Side-chain replacements in a nanobody against RsfS

The starting design was a 118-residue nanobody modelled against the ribosomal silencing factor RsfS from Actinomycetota, with CDR2 lying across the target's β-strands and CDR1 and CDR3 meeting a neighbouring helix. Every structure and binding effect described here was computed, and none was measured.

Target sequence: MLDTKEIVRIATYKAYEKKAENIIVLDLRNLLSITDYFVICEGKNERQVDYISDFIQEKLREKKEKPIGVEGKGKNGWILLDYGSVVIHVFTTEVRDYYQIERLWKDAPQIEWEENPKHKV

Starting nanobody: QVQLQESGGGLVQAGGSLRLSCAASGYISNTLSTGWYRQAPGKEREFVAAILLESFKVYADSVKGRFTISRDNAKNTVYLQMNSLKPEDTAVYYCAAVIKGDEVKDYWGQGTQVTVSS

The two are predicted to dock like this:
């Protein structure tokens, strides 16, 4: 099984590769009991949200990581991929702006992630 | 706009249980994000629990194992089941579905008081 940071790297890099926008990583280690990070990103439309989600799952599966749960679909404007210590949210822009779930933990630090392909993911 | 109303608070002895309700009404009937927060006198509002999308749940460390958040979509209501209550759980409990802007007051109602006596 991959460590938590490697899951974050794969999720962020693969979302970026599929043109997800506004990709952020929230550090929740000091706020929640079992969840370490949220990865939050958006696609332009419902189909891209499905596409980003499917691609992230495919690449994590190649590394033997299965989600604990998957909720939502592109048509809902929100897909949630639960990998335990990392939870990945893929939104349409409209639904992200409506819920702004990152504000539930306004004090959570954001972690920089690299856009460069130097990371082997 | 989503309008949320908290209910179910009261006075309970330590070790007891209460169930809080957060009923949604108004324009959007199925809210995909609902959180519970609490504020004790003289303290900052703190996160308690949230249910996201269909069934994904997160809890603050201080309540994990004692509190359970759940949703009844038919009633457009989110519940917080609070078991094994402690005096430290005494607070006004608030629910919110949408967090826009910089101030909590823009999205929160009056709350419901929970008082746990020893």

Residues are numbered sequentially along each chain, without an antibody numbering scheme. The binder's Leu52, Leu53 and Phe56 covered a largely hydrophobic patch formed by target Phe38, Trp78, Leu80 and Val87, while its Glu54, Ser55 and Phe56 made backbone hydrogen bonds to target Glu71. On the helical side, the binder met target Tyr98 and Tyr99, and its framework reached target Leu104 and Trp105. Each mutant was made from, and compared with, the best design up to that point, called the parent sequence.

The first mutant was Leu32→Asn/Phe56→Val. The binder's Leu32, in CDR1, had rested on target Trp78 and Tyr99, and Phe56, in CDR2, on target Phe38, Leu80, Asp82 and Val87. For this pair, predicted binding was much lower. No reliable bound arrangement emerged. Both replacements removed hydrophobic surface, which plausibly mattered, but their effects could not be separated.

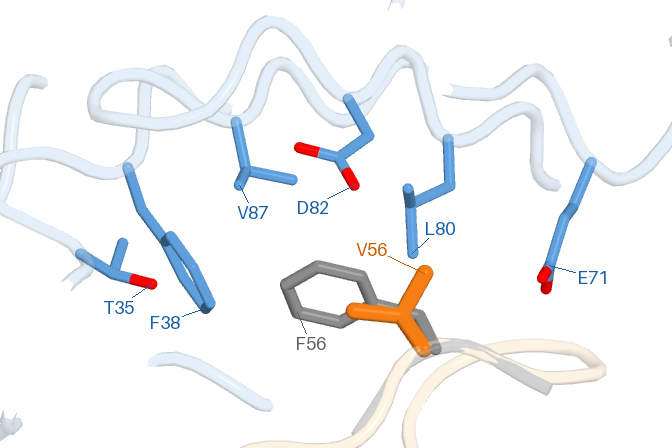
Phe56→Val, laid onto the parent's pose near target Phe38, Leu80, Asp82 and Val87, with the old side chain gray, the new one orange and target residues blue. Each close-up shows one of several predicted models, with close polar atoms joined by dashes; the text follows the consensus of the predictions, so the two can differ.

Leu52→Ser changed a CDR2 residue that had lain against target Phe38 and Trp78. The variant was predicted to bind far less strongly. It could not be placed on the target with confidence, perhaps because a small hydroxyl side chain could not fill the space beside those rings.

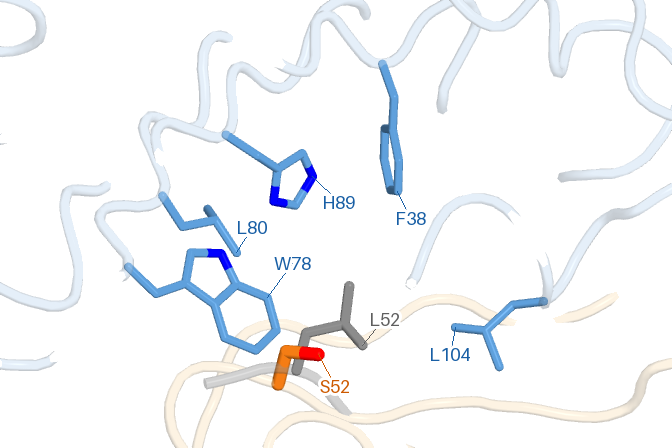
Leu52→Ser, laid onto the parent's pose near target Phe38, Trp78 and Leu80.

Leu53→Val shortened the next CDR2 residue, which had touched target Glu71, Trp78 and Leu80. In the prediction it appeared to impair binding severely, leaving no dependable pose. Valine is hydrophobic too, but it branches nearer the backbone and may have lacked the reach.

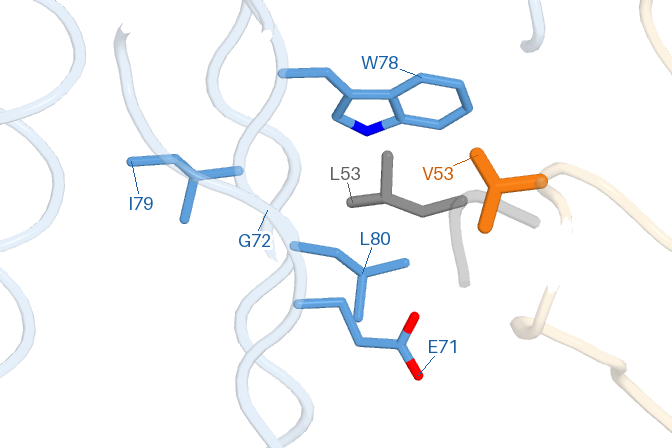
Leu53→Val near target Glu71, Trp78 and Leu80.

Val58→Ile/Tyr59→Phe altered the end of CDR2. Val58 had touched target Leu32 and Trp105, and Tyr59 had shared a backbone hydrogen bond with target Ser33. For this pair, predicted binding was higher, and the mutant became the parent sequence. Ile58 rested on target Trp105, while Phe59 only grazed target Leu32. The binder's Phe47 moved from target Trp105 to Leu104, its Ala97 and Val98 gained contacts on the helix, and its Tyr37 lost a hydrogen bond to target Leu104. A better hydrophobic fit was a possible reason, though neither replacement could be credited alone.

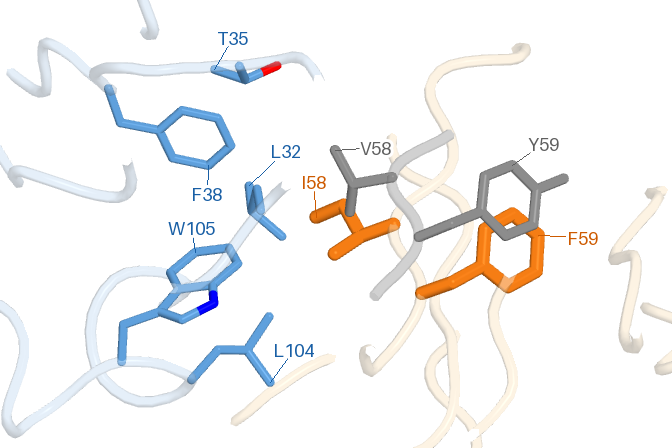
Val58→Ile/Tyr59→Phe near target Leu32, Leu104 and Trp105.

Lys100→Arg kept the charge of a CDR3 residue that had leaned on target Tyr98. The variant was expected to bind much less strongly. Arginine retained that contact and hydrogen-bonded to the backbone of target Asp97 and Tyr98, but the binder shifted, and its Leu32 lost both its contact with target Trp78 and its hydrogen bond to target Tyr99. The new bonds may have come at the expense of the fit elsewhere.

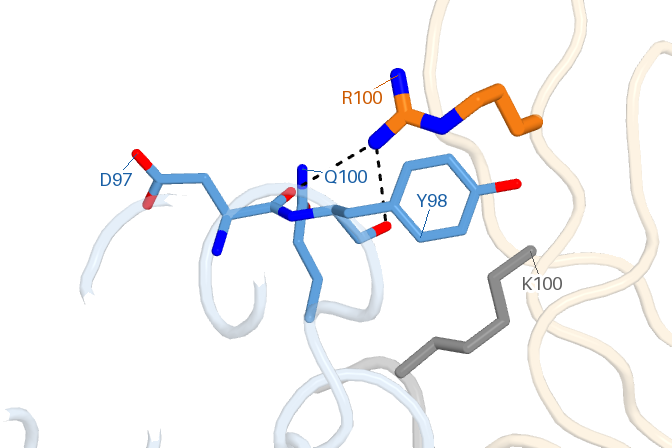
Lys100→Arg near target Asp97, Tyr98 and Gln100, with the old binder laid onto the new pose.

Leu52→Met replaced a leucine that by now sat on target Trp78 and Leu80. It appeared to impair modelled binding greatly. Methionine kept target Trp78 and reached Ile101 and Trp105, but left Leu80, and the binder's Phe47 and Ala97 lost contacts gained earlier. Hydrophobicity alone seemed insufficient here, with leucine's branched shape probably fitting better than a flexible chain.

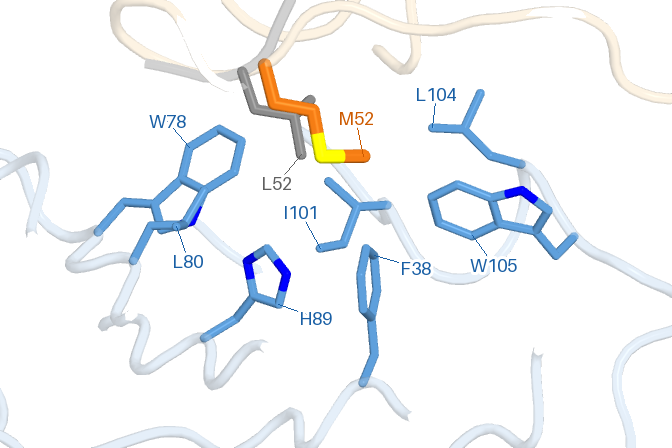
Leu52→Met near target Trp78, Leu80, Ile101 and Trp105.

Leu52→Tyr/Lys100→Tyr put rings in place of the leucine on target Trp78 and Leu80 and the lysine on target Tyr98. For this pair, computed binding was far lower. Tyr52 touched target Phe38, Trp78, Leu80 and His89 and hydrogen-bonded to Trp105, while Tyr100 lay against target Asp97 and Tyr98. However, the backbone bond from the binder's Leu32 to target Tyr99 disappeared. Either ring might have unsettled the surrounding interface.

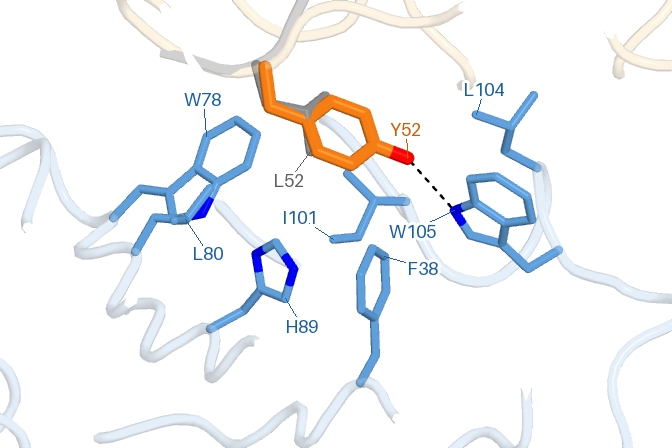
Leu52→Tyr near target Phe38, Trp78, Leu80, His89 and Trp105.

Leu53→Tyr enlarged the residue lying on target Glu71, Trp78 and Leu80. The variant was predicted to bind much less strongly. Tyrosine kept those partners, added target Gly72 and hydrogen-bonded to the backbone of Trp78, yet the binder's Leu32 and Ser33 lost interactions with target Tyr99 and Trp78, respectively. Since valine had also fared poorly, the site seemed to favor leucine's particular size and shape.

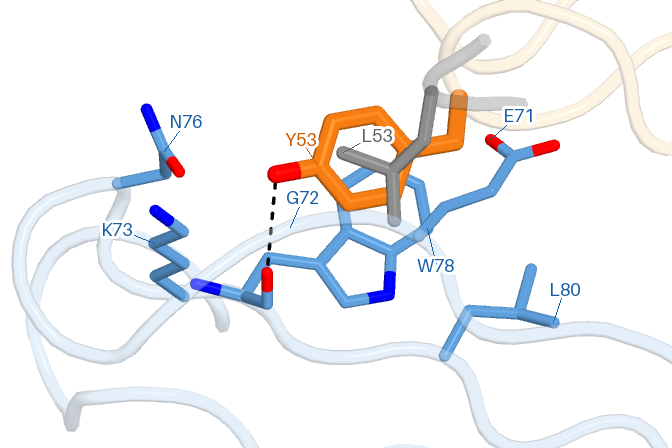
Leu53→Tyr near target Glu71, Gly72, Trp78 and Leu80.

Ser33→Asp introduced a charge in CDR1, where serine had touched target Trp78 and Tyr99. In the model it appeared to impair binding sharply. Aspartate kept only target Tyr99, and the neighbouring binder Leu32 lost its backbone bond to that residue. A carboxylate is costly to strip of water, which probably made it a poor match for this aromatic surface.

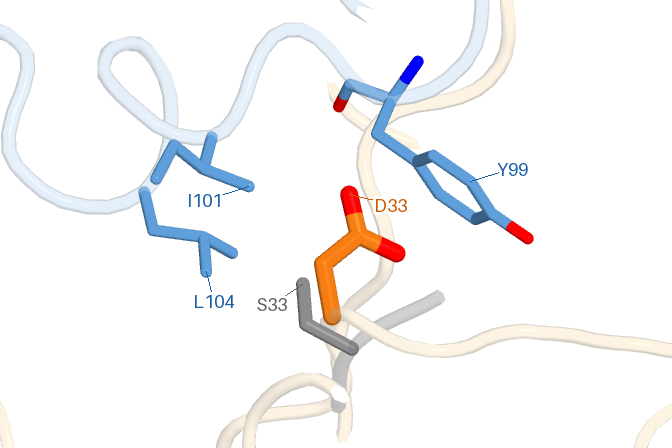
Ser33→Asp near target Tyr99, Ile101 and Leu104, with the old binder laid onto the new pose.

Lys100→Phe exchanged the lysine on target Tyr98 for an uncharged ring. For this replacement, predicted binding was lower, although the drop was smaller than with arginine. Phe100 turned to target Arg103, touching it and forming a backbone hydrogen bond, while the binder's Ile99 traded target Arg103 and Leu104 for Tyr98. CDR3 seemed to have rearranged without finding a better fit.

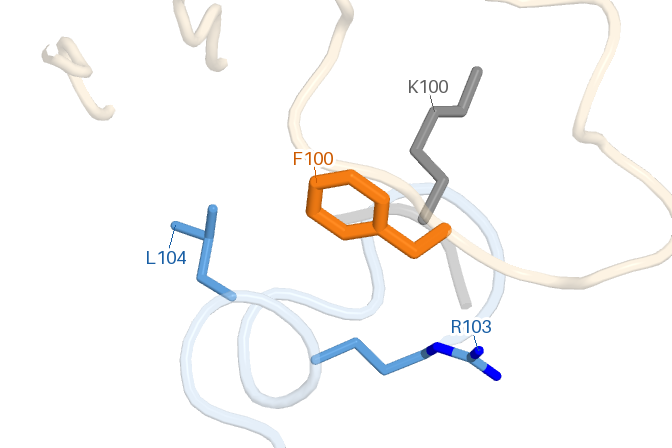
Lys100→Phe near target Arg103 and Leu104, with the old binder laid onto the new pose.

Leu32→Ile substituted an isomer for the CDR1 leucine, which had touched target Asn76, Trp78 and Tyr99 and made a backbone hydrogen bond to the last. The variant was expected to bind far less strongly. Isoleucine held no lasting contact with the target, and the binder's Ser33 came away from target Tyr99. As the two side chains are equal in size, the position of the branch was the likely cause.

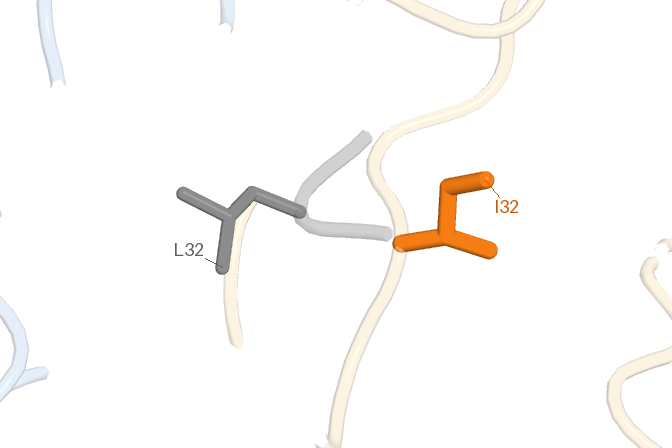
Leu32→Ile, with the old binder laid onto the new pose and no target residue close enough to be drawn.

Asp106→Ser changed a CDR3 residue that had made no consistent contact with the target. It appeared to improve predicted binding, and this mutant became the parent sequence. Ser106 hydrogen-bonded to target Tyr98 through both backbone and side chain, and the pose shifted. In CDR1, Asn30 gained a hydrogen bond to target Asn76 and Ser33 one to target Tyr99, while Leu32 left target Tyr99 and met Val95. A small neutral side chain may have let CDR3 approach the helix more easily than a charged one.

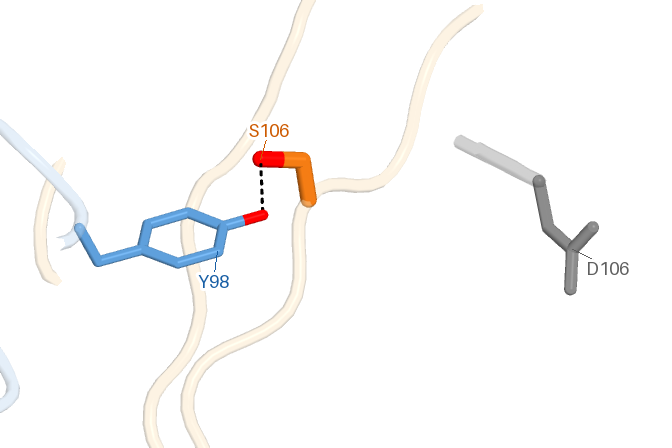
Asp106→Ser near target Tyr98, with the old binder laid onto the new pose.

Phe56→Trp/Lys100→Asn was made in this new pose, where Phe56 covered target Ile34, Phe38, Leu80, Asp82 and Val87, and Lys100 lay on target Asn76 and Val95. For this pair, modelled binding was much lower. Trp56 kept the hydrophobic partners and hydrogen-bonded to target Asp82, and Asn100 bonded to the backbone of target Asn76. Asn100 did not reach target Val95, however, and the binder's Leu52 left target Leu80. Either the bulkier ring or the loss of the long, charged lysine could have been responsible.

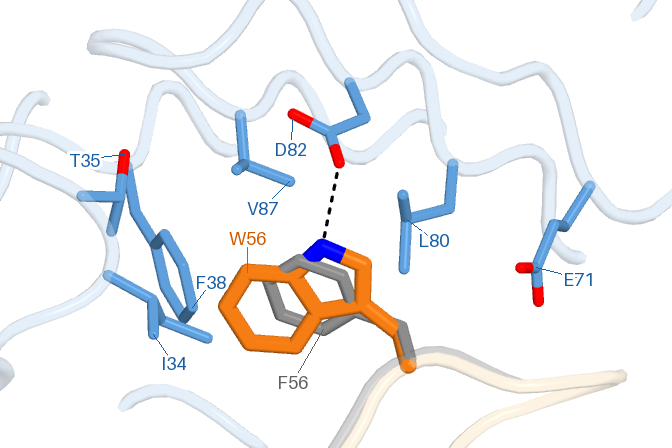
Phe56→Trp near target Ile34, Phe38, Leu80, Asp82 and Val87.

Lys100→Arg was tried again, now with the lysine against target Asn76 and Val95. The variant was predicted to bind far less strongly, and no trustworthy pose was found. Positive charge alone was apparently not enough, and arginine's broad, flat tip may have fitted neither arrangement.

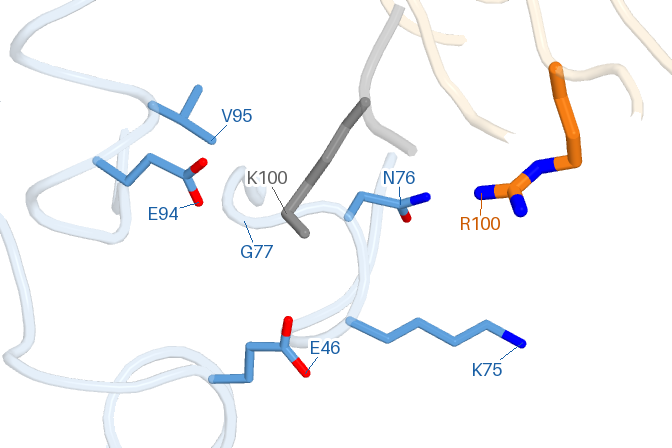
Lys100→Arg, laid onto the parent's pose near target Asn76, Glu94 and Val95.

Leu53→Val was also repeated, with the leucine still on target Glu71, Trp78 and Leu80. It appeared to impair computed binding severely, again giving no convincing placement. The need for leucine's reach seemed to have survived the change of pose.

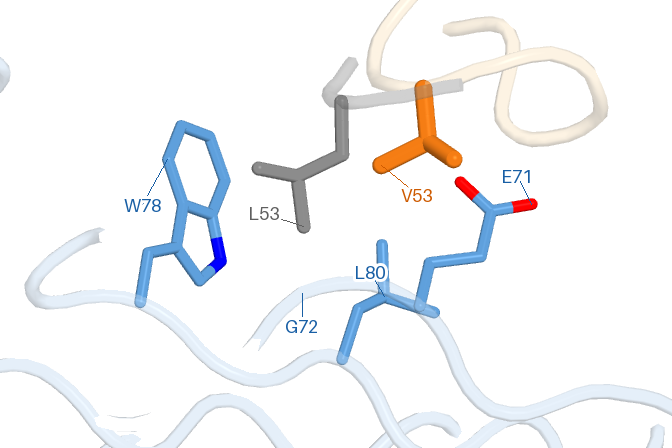
Leu53→Val, laid onto the parent's pose near target Glu71, Trp78 and Leu80.

Leu52→Trp put the largest side chain where leucine now touched target Trp78, Leu80 and Tyr99. For this replacement, predicted binding was far lower. Tryptophan lost all of those partners and met only target Phe38, which the binder's Phe56 gave up as the pose shifted. The indole was probably too large for the site and displaced its neighbour.

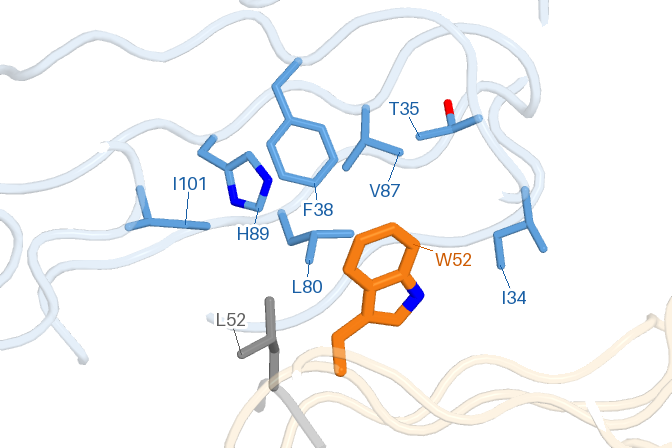
Leu52→Trp near target Phe38, Leu80, Val87 and His89.

Lys57→Pro changed a CDR2 residue that had only brushed target Ile34. The variant was predicted to bind more strongly and became the parent sequence. Proline settled against target Ile34, with no notable change elsewhere. Its compact nonpolar ring probably suited that isoleucine, and its restricted backbone may have steadied the loop beside the binder's Phe56.

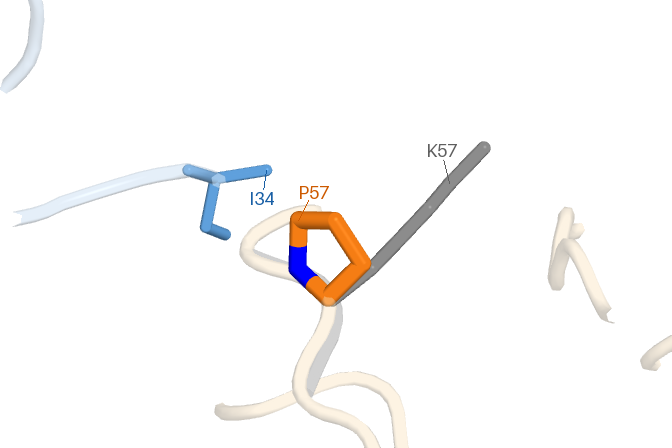
Lys57→Pro beside target Ile34.

Leu52→Gly removed the side chain lying on target Trp78, Leu80 and Tyr99. In the prediction it appeared to impair binding greatly, and no reliable complex was obtained. As with serine, the site was presumably left unfilled, and glycine may also have loosened the loop.

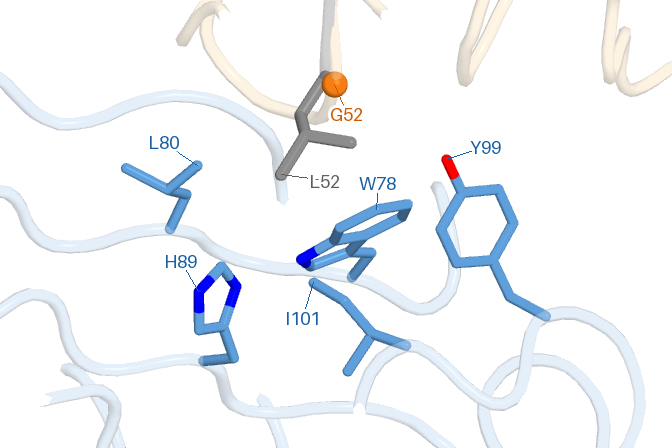
Leu52→Gly, laid onto the parent's pose near target Trp78, Leu80 and Tyr99.

Leu52→Phe/Val98→Ser changed the same leucine, still on target Trp78, Leu80 and Tyr99, together with a CDR3 valine on target Tyr98 and Tyr99. For this pair, expected binding was much lower. Phe52 touched target Trp78 and Ile101, and Ser98 hydrogen-bonded to both target tyrosines, but the binder's Phe56 lost target Ile34 and Asp82. A misfit at position 52 would agree with the other variants there, although the loss of valine's nonpolar surface could also have contributed.

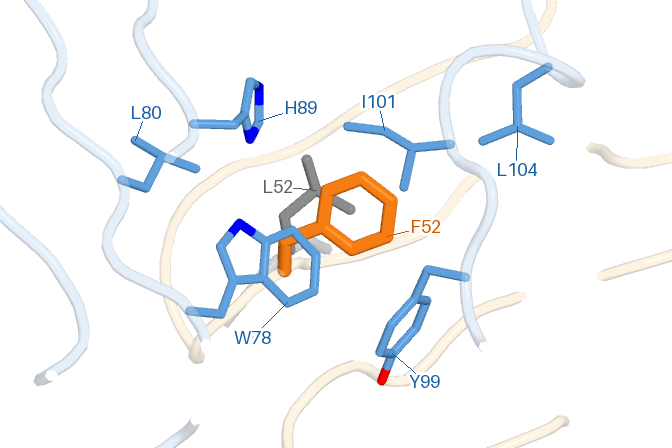
Leu52→Phe near target Trp78, Leu80, Tyr99 and Ile101.

The best design overall therefore carried Lys57→Pro/Val58→Ile/Tyr59→Phe/Asp106→Ser. It was predicted to bind far better than the starting nanobody, and its interface was modelled with confidence.

Final nanobody: QVQLQESGGGLVQAGGSLRLSCAASGYISNTLSTGWYRQAPGKEREFVAAILLESFPIFADSVKGRFTISRDNAKNTVYLQMNSLKPEDTAVYYCAAVIKGDEVKSYWGQGTQVTVSS

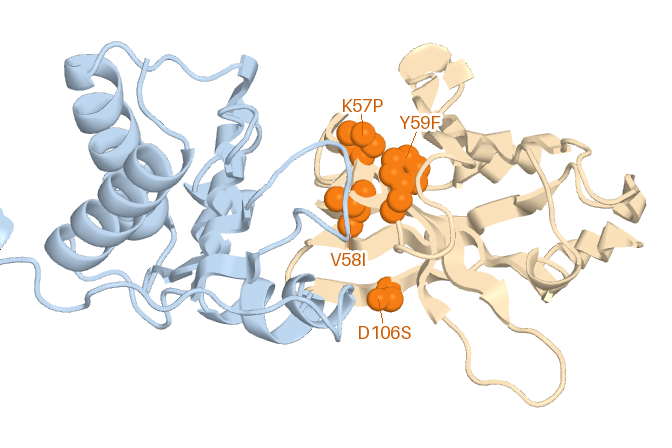
The whole final complex, with the target pale blue, the binder pale orange and the side chains that differ from the start shown as orange spheres.

Taken together, the predictions favored a close hydrophobic fit of CDR2 to target Phe38, Trp78, Leu80 and Val87, with binder residues 54 and 55 hydrogen-bonded to target Glu71. Leucine was preferred at binder positions 52 and 53 over every smaller or larger residue tried. Phe56 spanned much of this patch, although it was never replaced alone. At the edge, the predictions favored Pro57 against target Ile34, and Ile58 with Phe59, tested only together, beside target Trp105.

Toward the helix, they favored the binder's Leu32 on target Asn76, Trp78 and Val95, and small neutral hydrogen-bonding residues at binder positions 33 and 106, facing target Tyr99 and Tyr98. Lysine remained the preferred residue at binder position 100, where it ended in a salt bridge with target Glu94. The predictions argued against β-branched residues at binder positions 32 and 53, aspartate at 33 and 106, and arginine at 100. They also argued against bulky replacements that gained local contacts or hydrogen bonds while the surrounding interface lost its own.